# A nanobody against cytochrome c553

The nanobody covers a mostly helical surface of periplasmic monoheme cytochrome c553, where hydrophobic side chains lie among lysines and loops form the rim.

Target sequence: MKKLLVLSTLACLSVSAFAADGATLYKKCAVCHGAKADKVYLNKVPALNTLTAAERLQYMKDYAAGKRNAYGQGAIMKINLKGLTEADFKAIEEYIESLKK

Starting nanobody: DVQLVESGGGLVQPGGSLRLSCAASGRTISTFDVGWFRQAPGKEREFIGAIDKDGKDTYYAVSEKGRFTISRDNSKNTLYLQMNSLRPEDTAVYYCAAWGLFYSGGRRYAEIYWGQGTLVTVSS

Predicted starting complex, target first:
Amino acid sequence: MKKLLVLSTLACLSVSAFAADGATLYKKCAVCHGAKADKVYLNKVPALNTLTAAERLQYMKDYAAGKRNAYGQGAIMKINLKGLTEADFKAIEEYIESLKK
Amino acid sequence: DVQLVESGGGLVQPGGSLRLSCAASGRTISTFDVGWFRQAPGKEREFIGAIDKDGKDTYYAVSEKGRFTISRDNSKNTLYLQMNSLRPEDTAVYYCAAWGLFYSGGRRYAEIYWGQGTLVTVSS
């Protein structure tokens, strides 16, 4: 009986893809960061696809908390991340990682 | 849909003031964060400031703090940008925007709407 294996596989995959619909959450990020997370914004904000997964996740948390103002962009990043949960941040980060292919 | 229309742009001398308006239609903006952006010729669109949907928090770009004031009037479905002490480098097309997070069909999603822009020229 392989029912438990199928359940386990679906649970692992569904956690990544299901939690917060990273693609739809990313739509407003794409305005500045590019549809493929590859845009250098204002000639100074590095492309998101050059950061590590851990950096992207931590930086989103720091921006939302008002603790980060990299490149003078803290204000716009904070309001764009307001109301998002940690699960939302993970979904956005995983979506960005998927674009590197 | 939300439609946004900016007005109040024009020619102003350095040191002058100008008040921009952004009228929204289609849906009320009371459920949206709203803000202003600008785009100078040959440059990327740049954030000026925003006010959240609750009206409690305002956010400004560091370079614009103190000269520009954003406000909203939900009863008129309109947002405003008061610009003081204008300089030639403030010459740009000014855009209003509205964005929010929503739920439908059990999914979270983002919406963003832009106005067409109003030109502000600061020149002696």
């Amino acid at each position: 009986m392989k029912k438990l294996l199928v359940l386990s596989t679906l649970a692992c995959l569904s956690v990544s893809a299901f939690a917060a619909d990273g693609a739809t959450l990313y739509k407003k990020c794409a305005v500045c960061h590019g549809a493929k997370a590859d845009k250098v914004y204002l000639n100074k904000v590095p492309a998101l696809n050059t950061l590590t997964a851990a950096e992207r996740l931590q930086y989103m948390k720091d921006y939302a908390a008002g603790k980060r103002n990299a490149y003078g962009q803290g204000a716009i990043m904070k309001i764009n991340l307001k109301g998002l949960t940690e699960a939302d941040f993970k979904a956005i980060e995983e979506y960005i990682e998927s674009l590197k292919k | 849909d939300v439609q946004l229309v900016e007005s109040g742009g024009g020619l102003v001398q350095p040191g002058g003031s100008l008040r921009l308006s952004c009228a929204a239609s289609g849906r009320t903006i009371s459920t949206f964060d709203v803000g202003w952006f600008r785009q100078a010729p040959g440059k990327e669109r740049e954030f000026i400031g925003a006010i959240d949907k609750d009206g409690k928090d305002t956010y400004y770009a560091v370079s614009e703090k103190g000269r520009f004031t954003i406000s909203r009037d939900n009863s008129k479905n309109t947002l405003y940008l008061q610009m003081n002490s204008l300089r030639p480098e403030d010459t740009a097309v000014y855009y209003c925007a509205a964005w929010g997070l929503f739920y439908s069909g059990g999914r979270r999603y983002a919406e963003i709407y832009w106005g067409q822009g109003t030109l502000v020229t600061v020149s002696s």

Numbering is sequential along each chain and follows no antibody scheme. At the start, the binder's CDR3 loop touches target T24, K28, V31, I79, G83, L84 and D88. CDR2 meets target K78, I79 and K82, while the framework extends to target K39, Y41, A75 and I76.

All structures and effects here come from computation, and none has been measured in an experiment. Each variant makes one change to the reference, the best design so far, and is compared with it.

## CDR3 and CDR2 on the target helices

The first change is I112F in CDR3, where the isoleucine rests against target V31. Predicted affinity is higher, and this variant becomes the reference. The phenylalanine keeps V31 and also reaches target K28, probably because its broad ring can span both the valine and the hydrocarbon stem of the lysine. Elsewhere, binder E44, W99 and Y103 gain contacts with target Y41, N80 and F18, respectively.

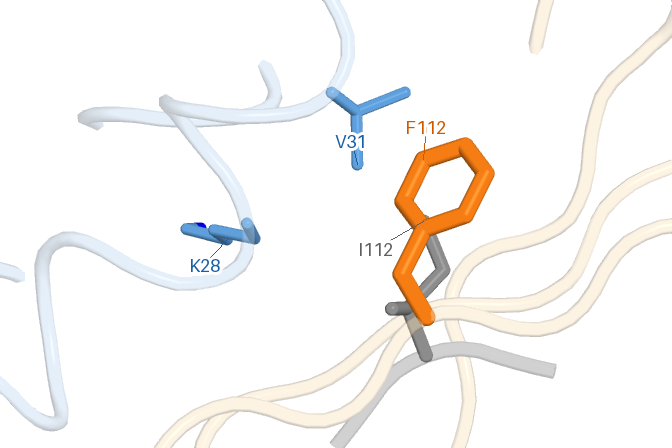
I112F beside target K28 and V31, with the old side chain in gray, the new one in orange and target residues in blue. Throughout, dashed lines are the polar contacts of just the one model drawn; the text follows the consensus of the predictions, so the two can differ.

Y59V replaces a CDR2 tyrosine that lies across target A75, K78 and I79. The change is predicted to be deleterious, so Y59 stays. Valine retains A75 and I79 but misses K78, and binder F47 and A50 lose their respective contacts with A75 and I79. The flat ring may both cover this helix and support the packing around it.

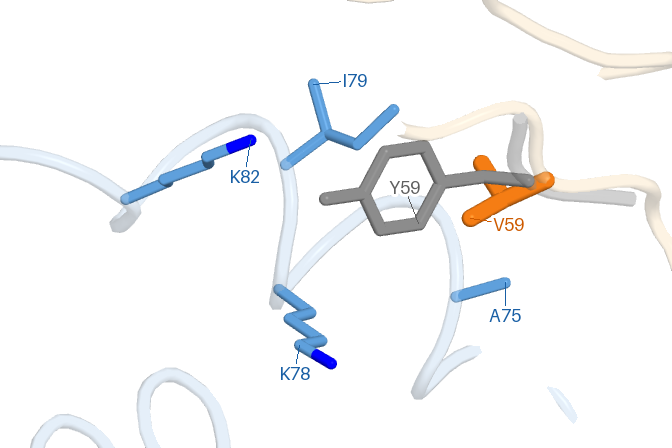
Y59V with target A75, K78, I79 and K82.

In CDR3, W99F alters a tryptophan that touches target I79 and N80 and forms a hydrogen bond with N80. This variant is expected to be a stronger binder and is carried forward. Phenylalanine gives up the hydrogen bond, keeps both neighbors and adds target K28, while binder Y103 leaves target F18. The smaller ring may fit more comfortably between the helices.

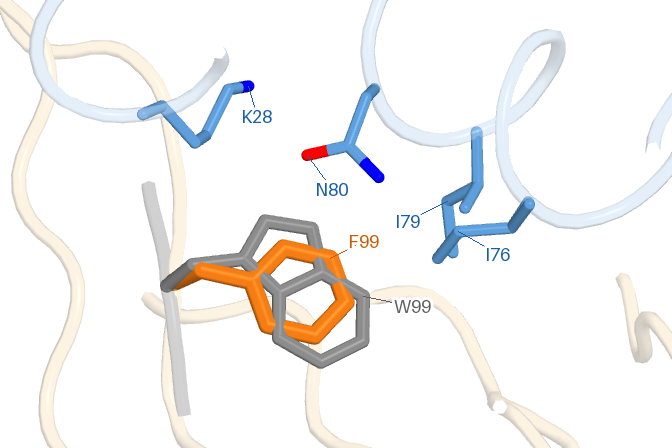
W99F among target K28, I76, I79 and N80.

F112N puts a small polar amide in place of the CDR3 ring, which in the current model contacts target V31. Predicted affinity is far lower, and the reference stands. The model cannot place this variant on the target with confidence, so there are no new contacts to interpret. Loss of hydrophobic cover for V31 is a plausible cause.

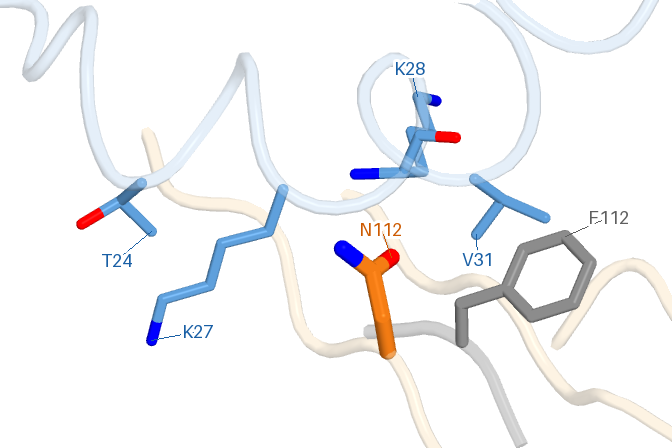
F112N with target T24, K27, K28 and V31.

## Around target K28, K82 and L84

F99L exchanges the ring that meets target K28, I79 and N80 for a branched aliphatic side chain. By the model, the variant is less likely to bind, and F99 is kept. Leucine still touches K28 and N80 but loses I79, and the backbone hydrogen bond between binder A110 and target T24 disappears. Of the three residues tried here, phenylalanine seems best shaped to bridge the site.

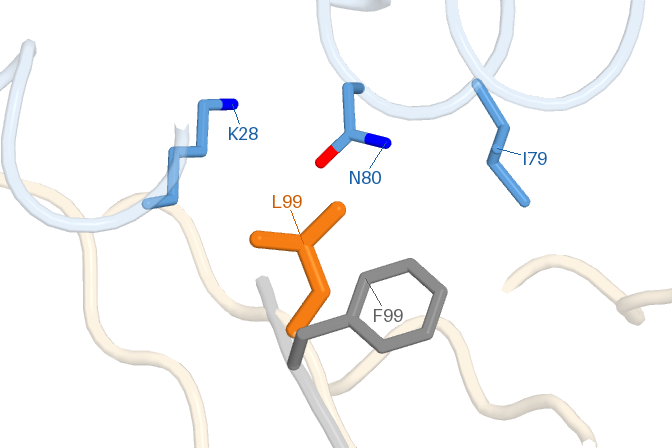
F99L next to target K28, I79 and N80.

Two positions along CDR3, L101V shortens a leucine that sits against target L84. The change is predicted to be beneficial and joins the reference. Valine touches target L25 as well as L84, although binder R108 loses its hydrogen bond to the backbone of target G83. That a shorter residue gains a neighbor suggests that it lets the loop settle more snugly.

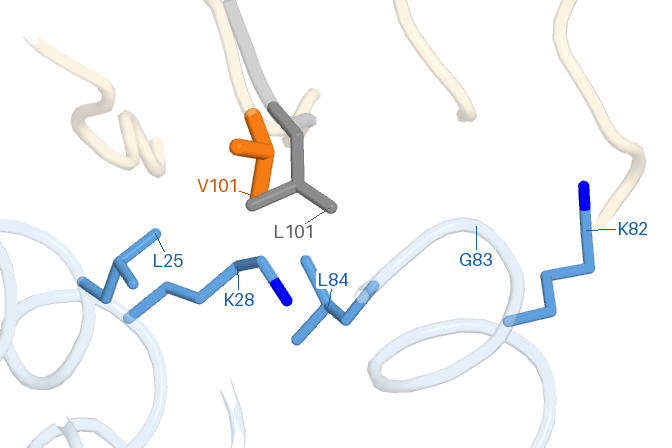
L101V with target L25, K28, K82, G83 and L84.

G100Y adds a large aromatic side chain at a CDR3 glycine that only grazes target K28. The variant is expected to be a much weaker binder and is set aside. Tyrosine finds no consistent partner on the target. Binder R108 gains target L25, but binder A110 loses its backbone bond to target T24. The loop may need the small size or backbone freedom of glycine to keep its shape.

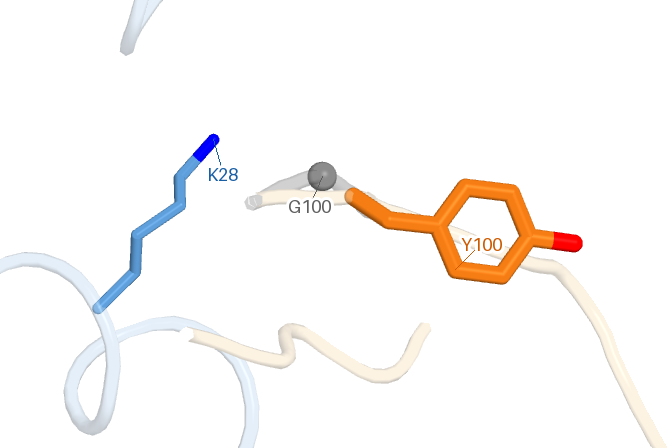
G100Y near target K28.

D57E lengthens an acidic CDR2 residue that pairs with target K82 in the starting model but has no consistent target contact in the current one. The change is predicted to be neutral, and D57 remains. Glutamate only brushes K82. An exposed, intermittent charge pair probably gains little from one more methylene group.

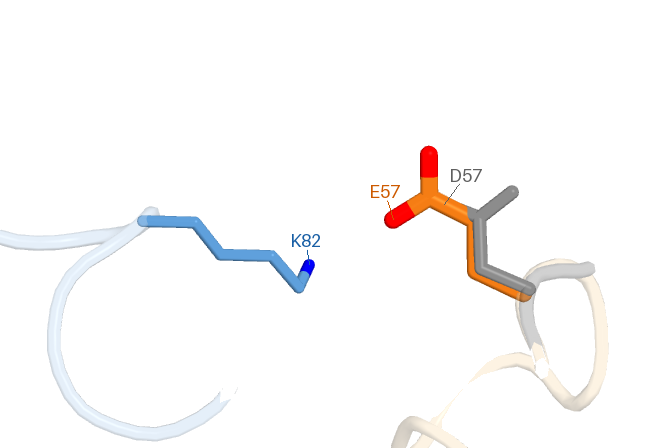
D57E near target K82.

V101F places a ring where the CDR3 valine meets target L25 and L84. Predicted affinity is lower, so valine stays. Phenylalanine keeps both contacts and adds target K28 and N80, but binder F99 loses N80. The ring appears to compete with F99 for space, which shows how a residue can touch more of the target without improving the interface.

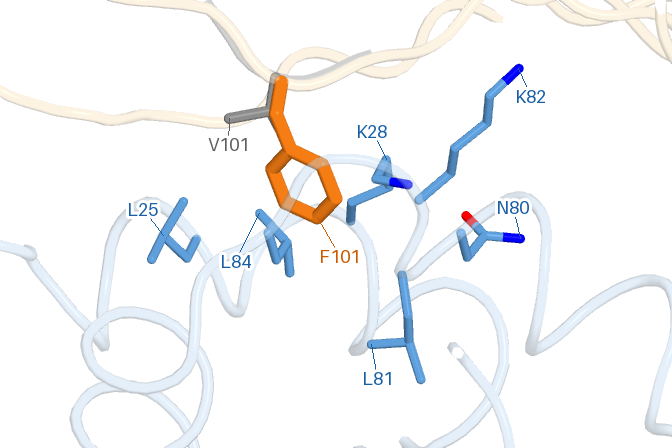
V101F among target L25, K28, N80 and L84.

## The patches at target K78 and V31

Y59L substitutes leucine for the CDR2 tyrosine, which now contacts target A75, K78, I79 and K82. The model makes this variant much less likely to bind, and it is dropped. Leucine preserves all of these but K82, a difference that hardly explains so large an effect. The tyrosine's flat face or hydroxyl may matter in ways that contacts alone do not show.

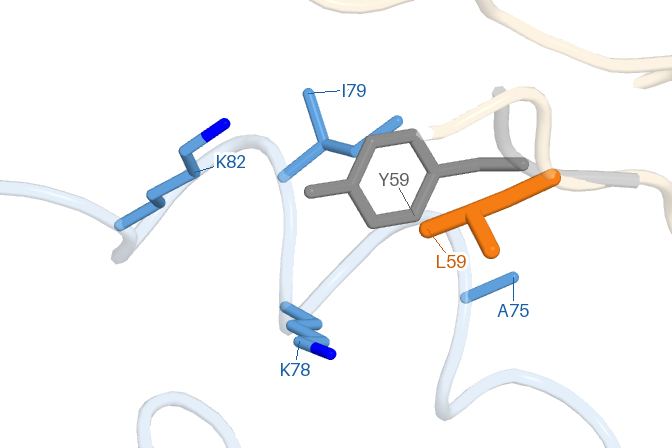
Y59L against target A75, K78, I79 and K82.

F112R brings a positive charge to the CDR3 position that lies against target K28 and V31. It is predicted to be strongly deleterious, and F112 is retained. Arginine touches K28 and forms a hydrogen bond with target N80 but abandons V31. Binder R108 regains its bond to target G83, while binder F99, V101 and A110 lose their links to target N80, L25 and T24, respectively. As with asparagine, a polar group seems a poor match for V31, and a charge beside K28 may add repulsion.

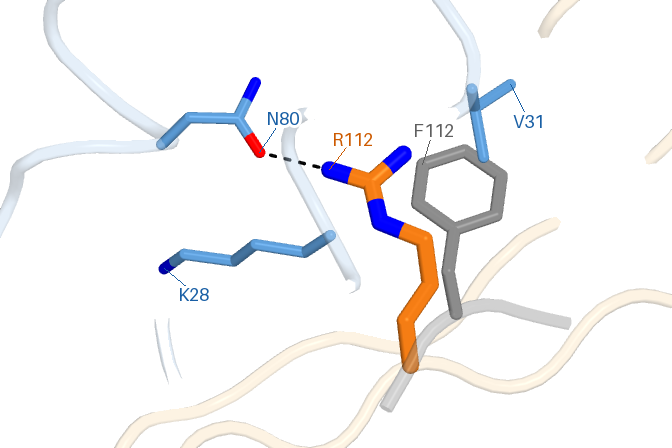
F112R with target K28, V31 and N80.

## Along the helices bearing target T24 and A75

A110Y enlarges a CDR3 alanine that nestles against target L25 and K28, its backbone hydrogen-bonded to that of target T24. Predicted affinity is far lower, leaving the reference as it is. Tyrosine keeps K28 and bonds to target N80, but loses L25 and the T24 bond. Binder Y59, F99 and V101 also part from target A75, N80 and L25, respectively. The added bulk probably pries the loop away from the helix.

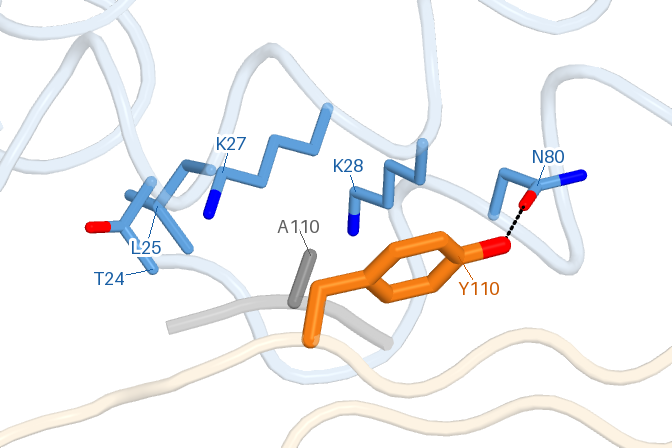
A110Y with target T24, L25, K27, K28 and N80.

A110S adds a hydroxyl to the same alanine beside target T24, L25 and K28. This variant is more likely to bind, by the model, and becomes the reference. Serine preserves the alanine's contacts and adds hydrogen bonds to the backbone of all three residues. Binder R108 also gains target L25, and binder Y109 gains target T24. Serine appears small enough to fit while giving the target's main chain a polar partner.

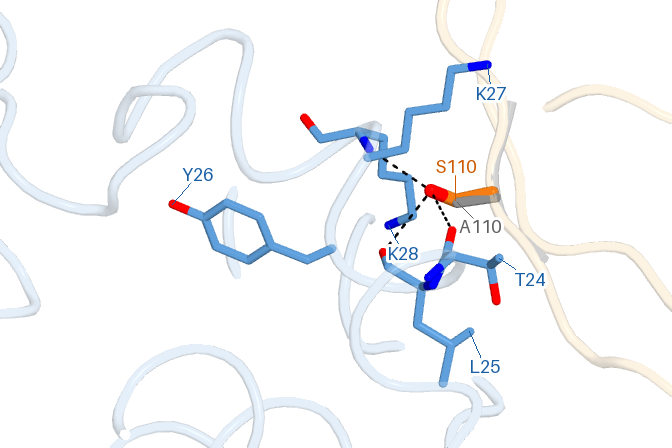
A110S beside target residues T24 through K28.

Next door in CDR3, Y109Q replaces a tyrosine that leans on target T24. Predicted affinity is about the same, and the reference keeps Y109. Glutamine touches T24 too, and binder S110 picks up a hydrogen bond to the backbone of target K27. The contact with T24 does not seem to require a ring.

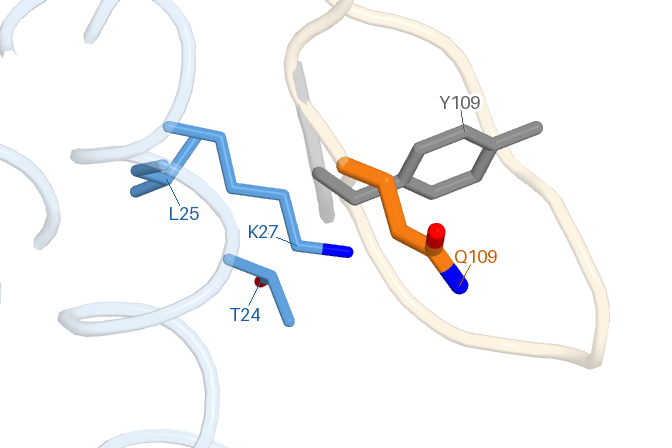
Y109Q with target T24, L25 and K27.

Back in CDR2, Y59I changes the tyrosine lying over target A75, K78 and I79. A much weaker binder is expected, and the change is not kept. Isoleucine trades K78 for target I76. Binder F47 loses A75, and binder A50 and F99 lose I79. New polar links do not compensate: a backbone hydrogen bond from binder F47 to target Y41, and salt bridges from binder D54 and R107 to target K82 and D21, respectively. All three aliphatic replacements suggest that this helix prefers tyrosine's shape or chemistry to hydrophobicity alone.

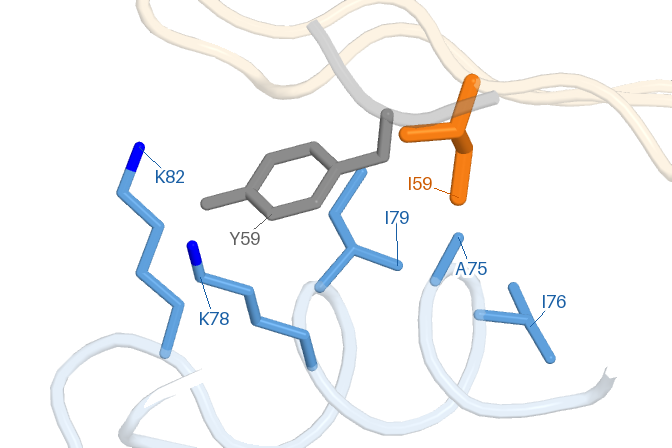
Y59I with target A75, I76, K78, I79 and K82.

S110F swaps in a phenyl ring for the CDR3 hydroxyl that bonds to the backbone of target T24, L25 and K28. The change is predicted to be strongly deleterious, so S110 stays. Phenylalanine touches target K27 and K28 but makes none of the serine's hydrogen bonds. Binder A50, F99 and V101 lose target I79, N80 and L84, respectively, while V101 gains K28 and binder E46 gains target L42. As with tyrosine here, the ring likely forces the interface to shift.

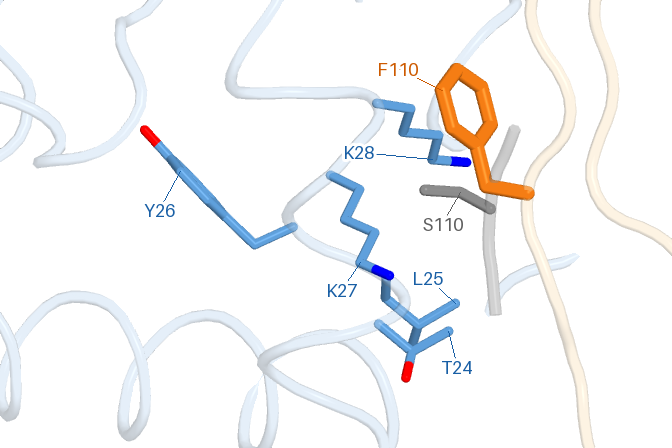
S110F beside target residues T24 through K28.

## The whole interface

The best design carries W99F, L101V, A110S and I112F, all in CDR3. Its predicted affinity is far higher than that of the starting nanobody, and its interface is modelled with confidence.

Final nanobody: DVQLVESGGGLVQPGGSLRLSCAASGRTISTFDVGWFRQAPGKEREFIGAIDKDGKDTYYAVSEKGRFTISRDNSKNTLYLQMNSLRPEDTAVYYCAAFGVFYSGGRRYSEFYWGQGTLVTVSS

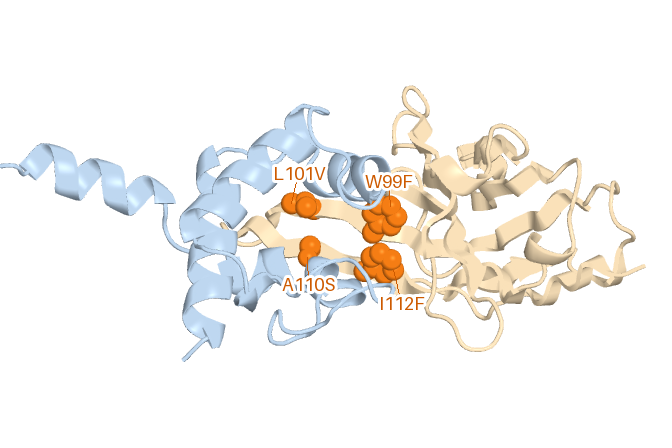
The final complex, with the target in pale blue, the binder in pale orange and the side chains that differ from the start as orange spheres.

The predictions favor a binder with closely fitted hydrophobic side chains: phenylalanine at 99 against target I79 and N80, a compact valine at 101 against target L25 and L84, and phenylalanine at 112 over target K28 and V31. They also favor keeping binder Y59 across target A75, K78 and I79, and glycine at 100. Binder position 110 calls for a small residue, with serine the best of those tried for engaging the target backbone near T24.

Around this core, binder E44 forms a salt bridge with target K39, binder D52 and D57 with target K82, and binder R108 with target D88, though no variant tests removing these charges. Glutamate at binder position 57 and glutamine at 109 are tolerated without predicted gain.

On the binder, the predictions argue against aromatic bulk at 100, 101 or 110, tryptophan or leucine in place of F99, branched aliphatic residues at 59, and polar or positively charged ones at 112. For this target, new contacts tend to raise predicted affinity when they leave the neighboring packing and the backbone bond to target T24 intact.